The binder covers a helical surface of an Hpt domain protein from Aeoliella, where leucines, serines and a tyrosine lie among charged side chains. It is a 72-residue minibinder.

Target sequence: MSPQSVPATLRRSELGKLVDLFVSELPLRLSVIEQLVSANDRESLCRAAHQLKSSAGSYGFGDLCLYAGRVEALCRSSQTSQELLLEAVDELLDQAHRVAA

Starting binder: QRFEDLSPEEQERLVAEMAEELKREFAEAGPAAAAAVSDEDFRDLAEDQVDFMGRDLPGENVIERFREIVSA

A model of the two together, with the target as the first chain:
Amino acid sequence: MSPQSVPATLRRSELGKLVDLFVSELPLRLSVIEQLVSANDRESLCRAAHQLKSSAGSYGFGDLCLYAGRVEALCRSSQTSQELLLEAVDELLDQAHRVAA
Amino acid sequence: QRFEDLSPEEQERLVAEMAEELKREFAEAGPAAAAAVSDEDFRDLAEDQVDFMGRDLPGENVIERFREIVSA
């Protein structure tokens, strides 16, 4: 329920340029993730989700980190249906749009 | 030459250089920010930054471009 946010003081006064760069890169990252899930390229999707999880976590975007981690974990399981993976990516995209908006 | 086409040795060198750039930025932000991210996390963050920027730039240009962005 909590919106994705970076502490305002940290983002604006201490790491603001790095956080701004991360936020500016999100649309491209999301576009890549959408392409990979549509192609069912799970190896590449897992790597992209891992990278997003790590960067989101480092910059304090906790919900984005959790949703990216879920996509990563689902990619690694051969039991994950494509339908479930698409649903997880949709949820990740919703979280990412709250940050980019 | 794009990052993904570089040798593993050159890839690792660029990632290490980016990690040092990130550490420098966090240290400038203060001791609390620097302490919040481990060396392993800086490497992961650096891999991500180099990989993503390297999709559209030659690997040697990624570090220069990153410096321009954070110094602006």

The structures and every gain or loss in binding described here come from calculation, not experiment. In the starting model, the binder's first helix lies against target L15, L18 and Y59. Its third helix reaches target E25, L28, R29, S55, S58 and Y59, and its fourth rests on target L18 and L21. All mutations are in the binder, and each variant is built from the best design so far and compared with it.

What does A33->E do in the second helix?

Prediction: The variant ranks about the same. Alanine only grazes target L10, while the longer glutamate lies against target L10 and L15. The added contact brings no evident benefit, and A33 stays.

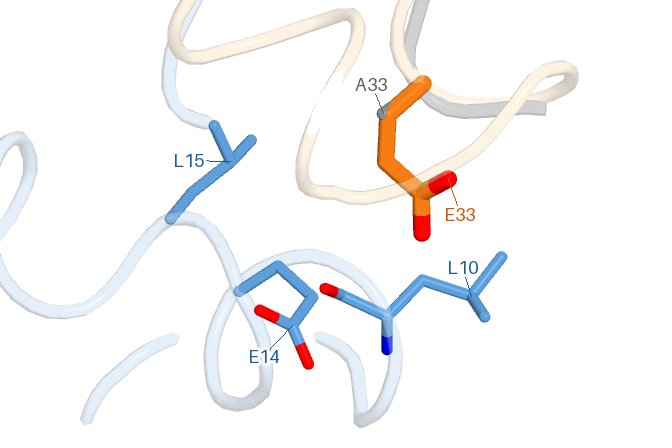
A33->E beside target L10, E14 and L15, with the old side chain gray, the new one orange and target residues blue, as in all close-ups. Here and below, any dashes link polar atoms that lie close in one sampled model; the description keeps to bonds found in a majority of the models.

How does L22->I fare in the first helix?

Prediction: It ranks worse. The leucine rests against target L18, and with isoleucine the calculation finds no reliable placement for the binder. Both are hydrophobic and equal in size, so shape may matter here. L22 is kept.

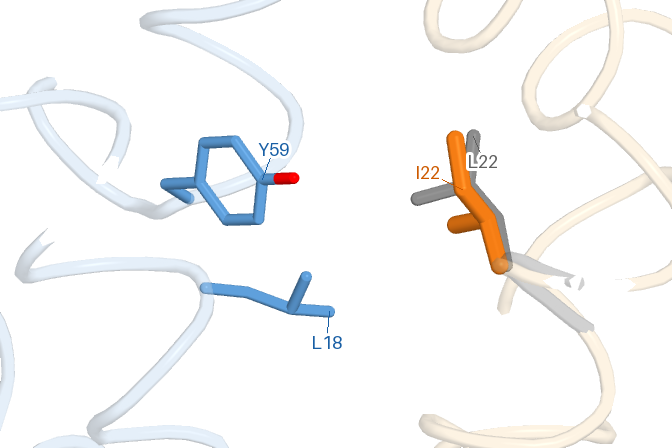
L22->I overlaid on the earlier design's pose, with target L18 and Y59.

What happens with E25->I in the first helix and V37->H in a loop?

Prediction: The calculation strongly favors the pair. Binder E25 lay against target L18, whereas isoleucine meets target E14 and L15. Binder V37 had no lasting contact, but histidine sits against target S58 and hydrogen-bonds to it. Binder R24 also gains a salt bridge to target E14.

Removing a charge from beside leucines and giving a serine a polar partner are both plausible gains, though their shares cannot be separated. Both mutations are carried forward.

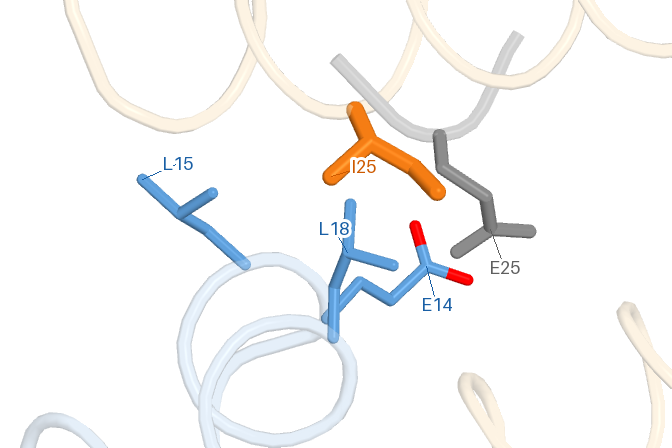
E25->I with target E14, L15 and L18.

What follows from F66->K in the fourth helix?

Prediction: This variant is disfavored. Phenylalanine covers target L18, while lysine instead forms a salt bridge with target E25. Binder D48 gains a hydrogen bond to target S55, but binder L22 loses its contact with target L18, and binder Q49 its hydrogen bond to target E25. The new polar contacts apparently cannot repay these losses, so F66 remains.

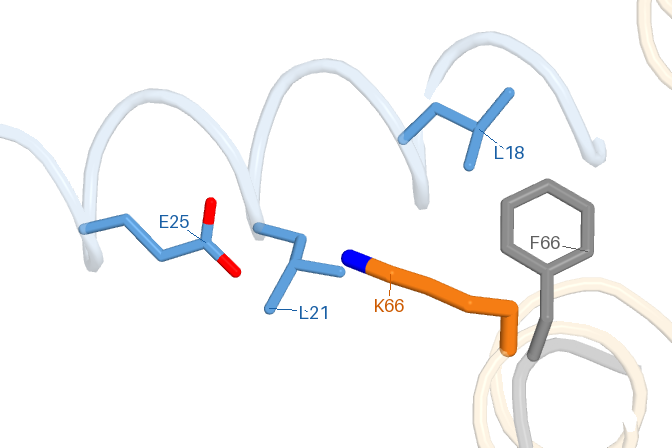
F66->K with target L18, L21 and E25.

Does E28->D in the first helix make a difference?

Prediction: The ranking hardly moves. Binder E28 places a negative charge near target E14, and the shorter aspartate does too. The like charges remain neighbors, and the mutation is not adopted.

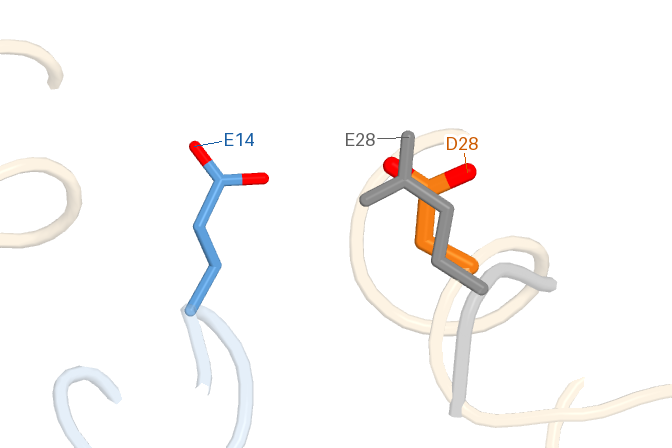
E28->D next to target E14.

What about L22->V together with A72->I at the binder's C-terminus?

Prediction: The pair ranks level with the best design so far. Valine keeps only a glancing contact with target L18, where leucine fitted closely. Isoleucine settles against target S13 and E14, whereas alanine just brushed target K17, and binder V70 gains contact with that lysine. A loss and a gain may cancel, or both may be small. Neither mutation is kept.

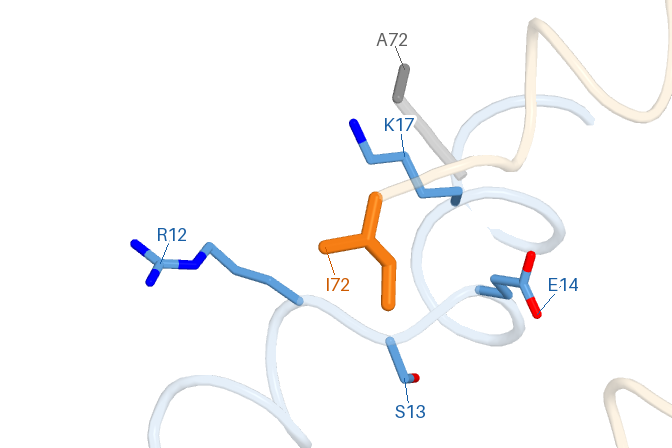
A72->I with target R12, S13, E14 and K17.

How does the calculation treat F26->D in the first helix with I69->V and V70->D in the fourth?

Prediction: It ranks the variant far worse. Binder F26 covered target L15 and Y59, I69 met target L21, and V70 lay against target E14 and L18. No dependable model of the complex emerges after the change. Two hydrophobic contacts have become acidic and the third is shorter, which probably suits these leucines poorly, but no one mutation can be blamed. All three are dropped.

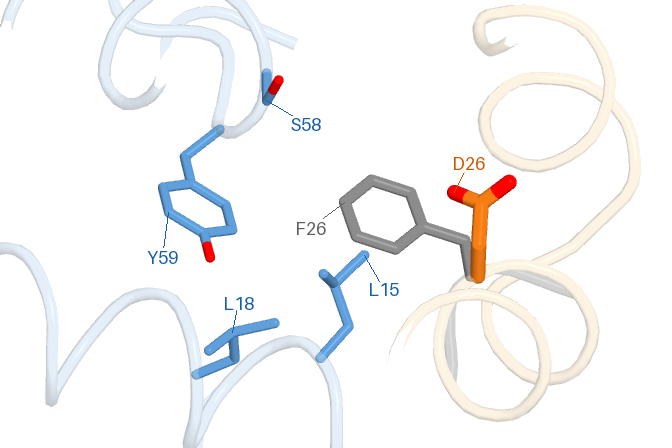
F26->D superimposed on the earlier design's pose, with target L15, L18, S58 and Y59.

What comes of A29->Y in the first helix, H37->Y and I69->Y?

Prediction: The combination is heavily disfavored. Binder Y29 contacts target L15, as alanine did. Y37 still lies against target S58, but its hydrogen bond goes to the backbone of target G57 instead. Y69 keeps isoleucine's contact with target L21 and adds contact with target K17, including a hydrogen bond to its backbone.

These contacts do not explain so large a drop, although three bulky rings may be hard to accommodate. The tyrosines are discarded.

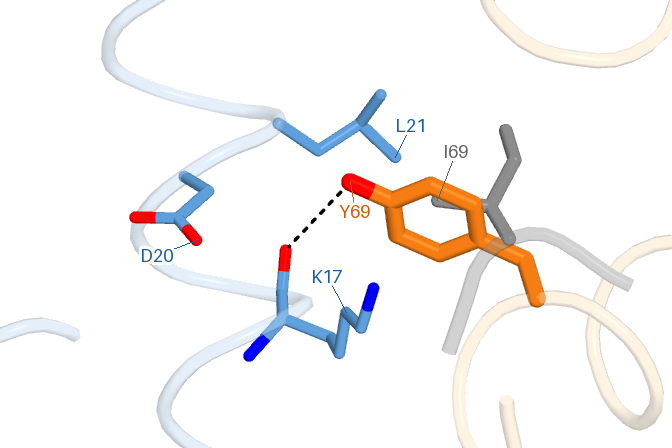
I69->Y with target K17, D20 and L21.

Where do L22->E, E28->R and L45->G leave the design?

Prediction: It ranks much worse. Binder L22 lay on target L18, E28 sat near target E14, and L45, in the third helix, met target S55 and S58. The variant has no trustworthy placement. Arginine could in principle pair with target E14, but any benefit may be swamped by losing two leucines, one to a charge and one to helix-weakening glycine. None is carried forward.

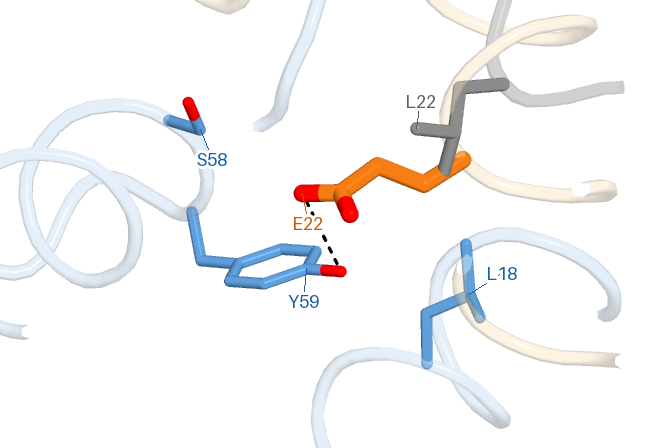
L22->E with target L18, S58 and Y59.

What is the effect of F52->M in the third helix?

Prediction: The calculation favors it. Phenylalanine lay across target E25, L28 and R29. Methionine keeps the contacts with the two charged residues but leaves the leucine, and binder D48 gains a hydrogen bond to target S55. A flexible side chain may fit this charged patch more easily than a rigid ring and let the helix settle. M52 joins the best design so far.

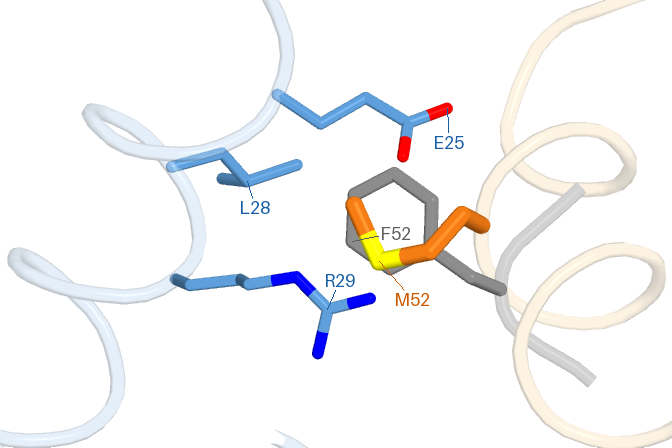
F52->M with target E25, L28 and R29.

Does reversing a charge with E28->K matter?

Prediction: The calculation shows no real preference. The glutamate's like charge near target E14 is gone, but lysine hardly reaches that residue and forms no salt bridge. Along with the aspartate result, this suggests that charge at this position counts for little. E28 stays.

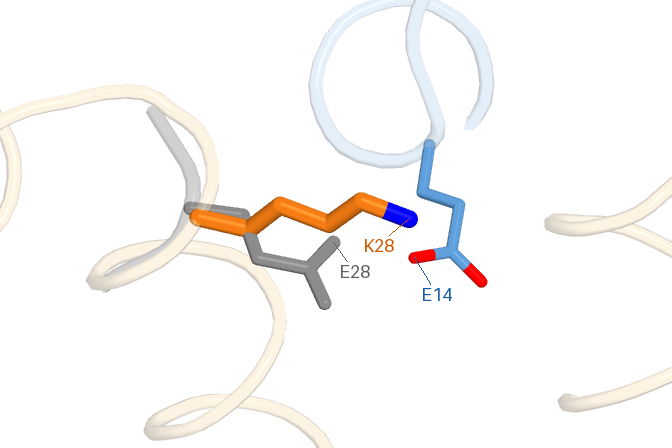
E28->K next to target E14.

How do L22->V, F26->M and H37->Q fare together?

Prediction: They rank worse. Valine again loosens the contact with target L18. Methionine lies against target S58, leaving target L15 and Y59, which the phenylalanine covered. Glutamine preserves both histidine's contact and its hydrogen bond with target S58. Since valine was tolerated in another pairing, losing the ring is the likeliest cause, though this variant does not isolate it. The set is dropped.

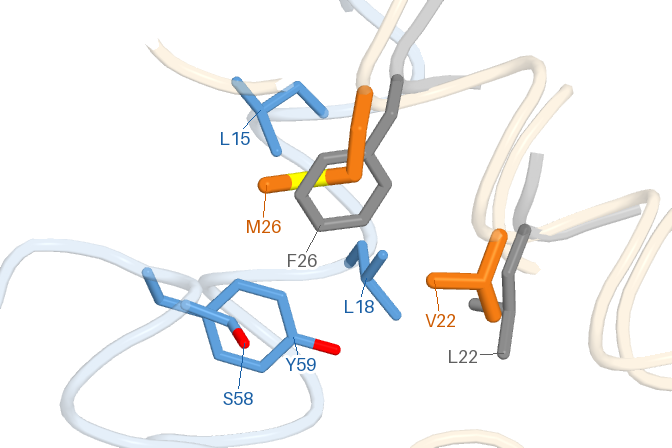
F26->M and L22->V with target L15, L18, S58 and Y59.

What does A72->Y do at the end of the chain?

Prediction: The ranking is essentially unchanged. Alanine skims target K17, and tyrosine, for all its size, only skims target R11 and K17. The ring finds no snug site, and it is not retained.

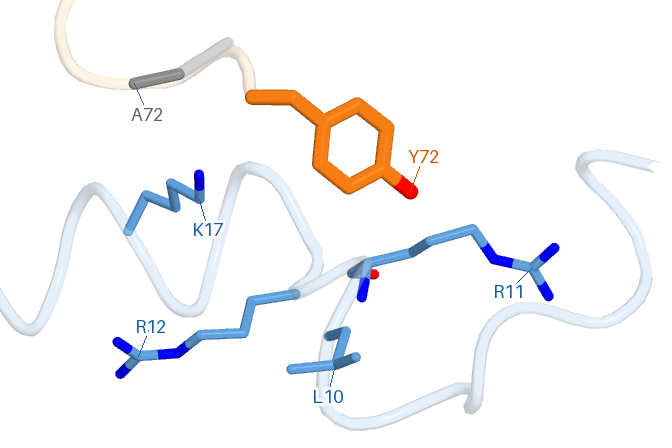
A72->Y with target L10, R11, R12 and K17.

What happens with F26->S alone?

Prediction: This variant ranks far worse. The phenylalanine spans target L15 and Y59, and with serine the binder can no longer be positioned with confidence. Because nothing else is mutated, the loss belongs to this position. A small polar side chain presumably cannot fill the hydrophobic space between those residues. F26 is kept.

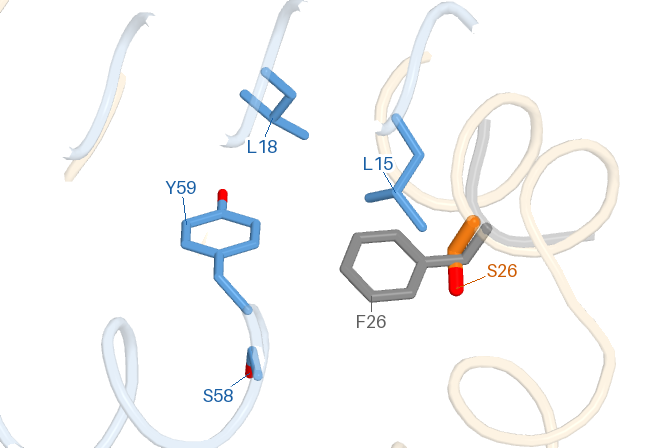
F26->S placed on the earlier design's pose, with target L15, L18, S58 and Y59.

What results from the loop mutations H37->Y and R55->F?

Prediction: The calculation strongly disfavors them. Binder H37 was hydrogen-bonded to target S58, and binder R55 lay against target L28. The variant's position on the target is too uncertain for new contacts to be read. Both variants containing Y37 rank far worse, which hints that tyrosine fits badly there, but each carries other mutations. H37 and R55 remain.

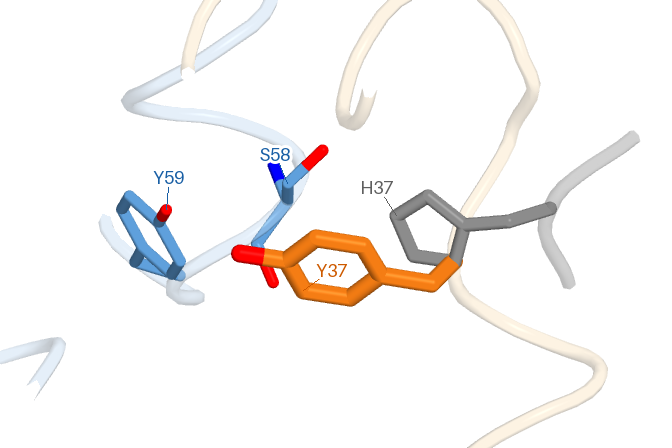
H37->Y overlaid on the earlier design's pose, with target S58 and Y59.

How is L45->Q judged?

Prediction: It ranks worse. Leucine fits against target S55, S58 and Y59. Glutamine stays against the last two and hydrogen-bonds to both, but leaves target S55. Polar groups give up water to make such bonds, so they may be worth less here than the leucine's close nonpolar fit. L45 is retained.

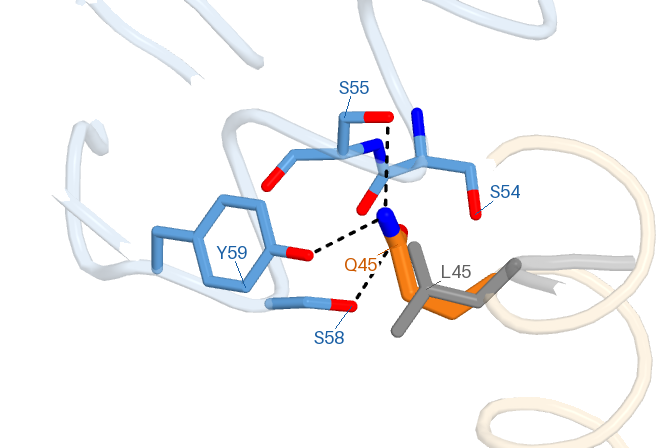
L45->Q with target S54, S55, S58 and Y59.

What does the calculation make of F26->N?

Prediction: Asparagine is disfavored by a wide margin. The ring that covered target L15 and Y59 is gone, and no convincing arrangement of the complex is found. As with serine, a smaller polar group seems unable to replace that hydrophobic surface. The phenylalanine stays.

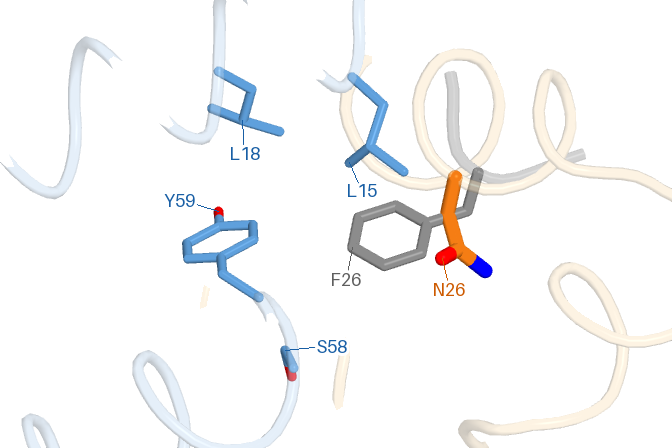
F26->N superimposed on the earlier design's pose, with target L15, L18, S58 and Y59.

What does Q49->R do in the third helix?

Prediction: The variant ranks better. At this stage the glutamine only brushes target L18, L21, E25 and Y59. Arginine lies against target L21 and forms a salt bridge with target E25. It also comes near the positive target R29, a cost that the new contacts appear to outweigh. Unlike the lysine at binder position 66, it reaches target E25 without sacrificing a hydrophobic side chain. R49 is carried forward.

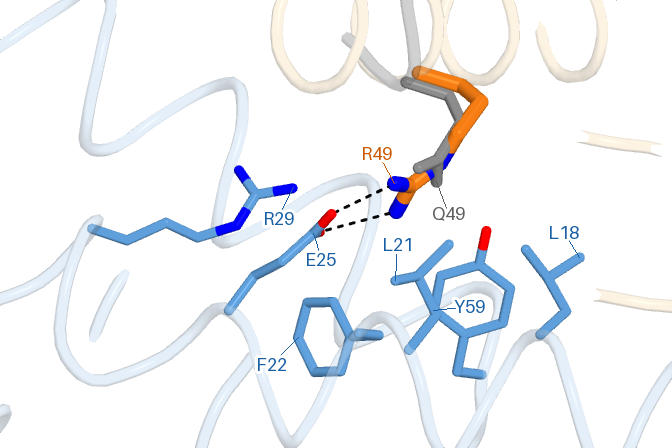
Q49->R with target L18, L21, F22, E25, R29 and Y59.

What follows from E4->P in an early loop, K23->R in the first helix and A72->S?

Prediction: The calculation favors the trio. Binder positions 4 and 23 make no persistent target contact before or after. In the best design so far, A72 hydrogen-bonds through its backbone to target K17, whereas serine only grazes that residue. The contacts do not account for the gain. Proline might stiffen the loop, but no mutation can be credited individually. All three are kept.

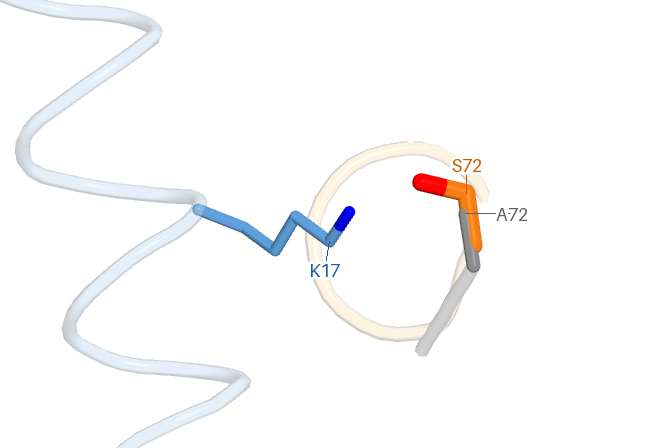
A72->S next to target K17.

The best design overall carries E4->P, K23->R, E25->I, V37->H, Q49->R, F52->M and A72->S. It ranks far better than the starting binder in predicted binding, and its interface is modelled with confidence.

Final binder: QRFPDLSPEEQERLVAEMAEELRRIFAEAGPAAAAAHSDEDFRDLAEDRVDMMGRDLPGENVIERFREIVSS

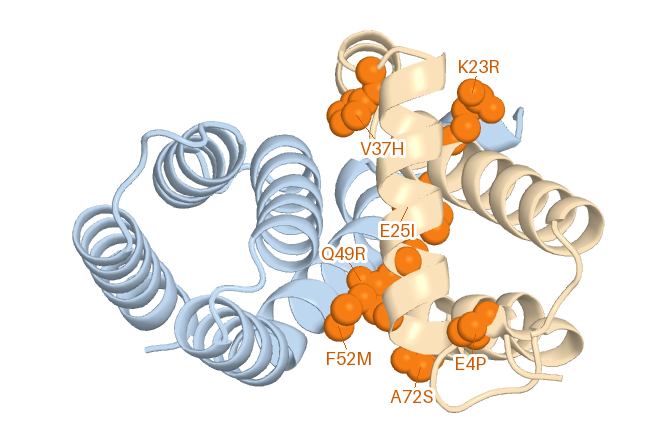
The whole final complex, with the target pale blue, the binder pale orange and side chains that differ from the start as orange spheres.

For this target, the predictions favor hydrophobic cover over L15, L18, L21 and Y59. The clearest requirement is binder F26, whose ring spans target L15 and Y59. Binder L22 and F66 cover target L18, and L45 fits against target S55 and S58. Binder I25 and I69 extend the hydrophobic face, though their roles were tested only in combination.

Around that face, the predictions favor a long positive side chain at binder position 49 to pair with target E25, and flexible methionine at 52. Histidine at 37, hydrogen-bonded to target S58, belongs to a strongly favored pair of mutations. The final model also has salt bridges from binder R24, D48 and D51 to target E14, R29 and R47, respectively. Single mutations at binder positions 28, 33 and 72 make little difference.

The calculations argue against small polar residues at binder position 26, isoleucine at 22, and the combinations that add bulky aromatic rings at 37 and elsewhere. They also disfavor trading the hydrophobic side chains at 45 or 66 for polar ones, even when the trade brings a new hydrogen bond or salt bridge.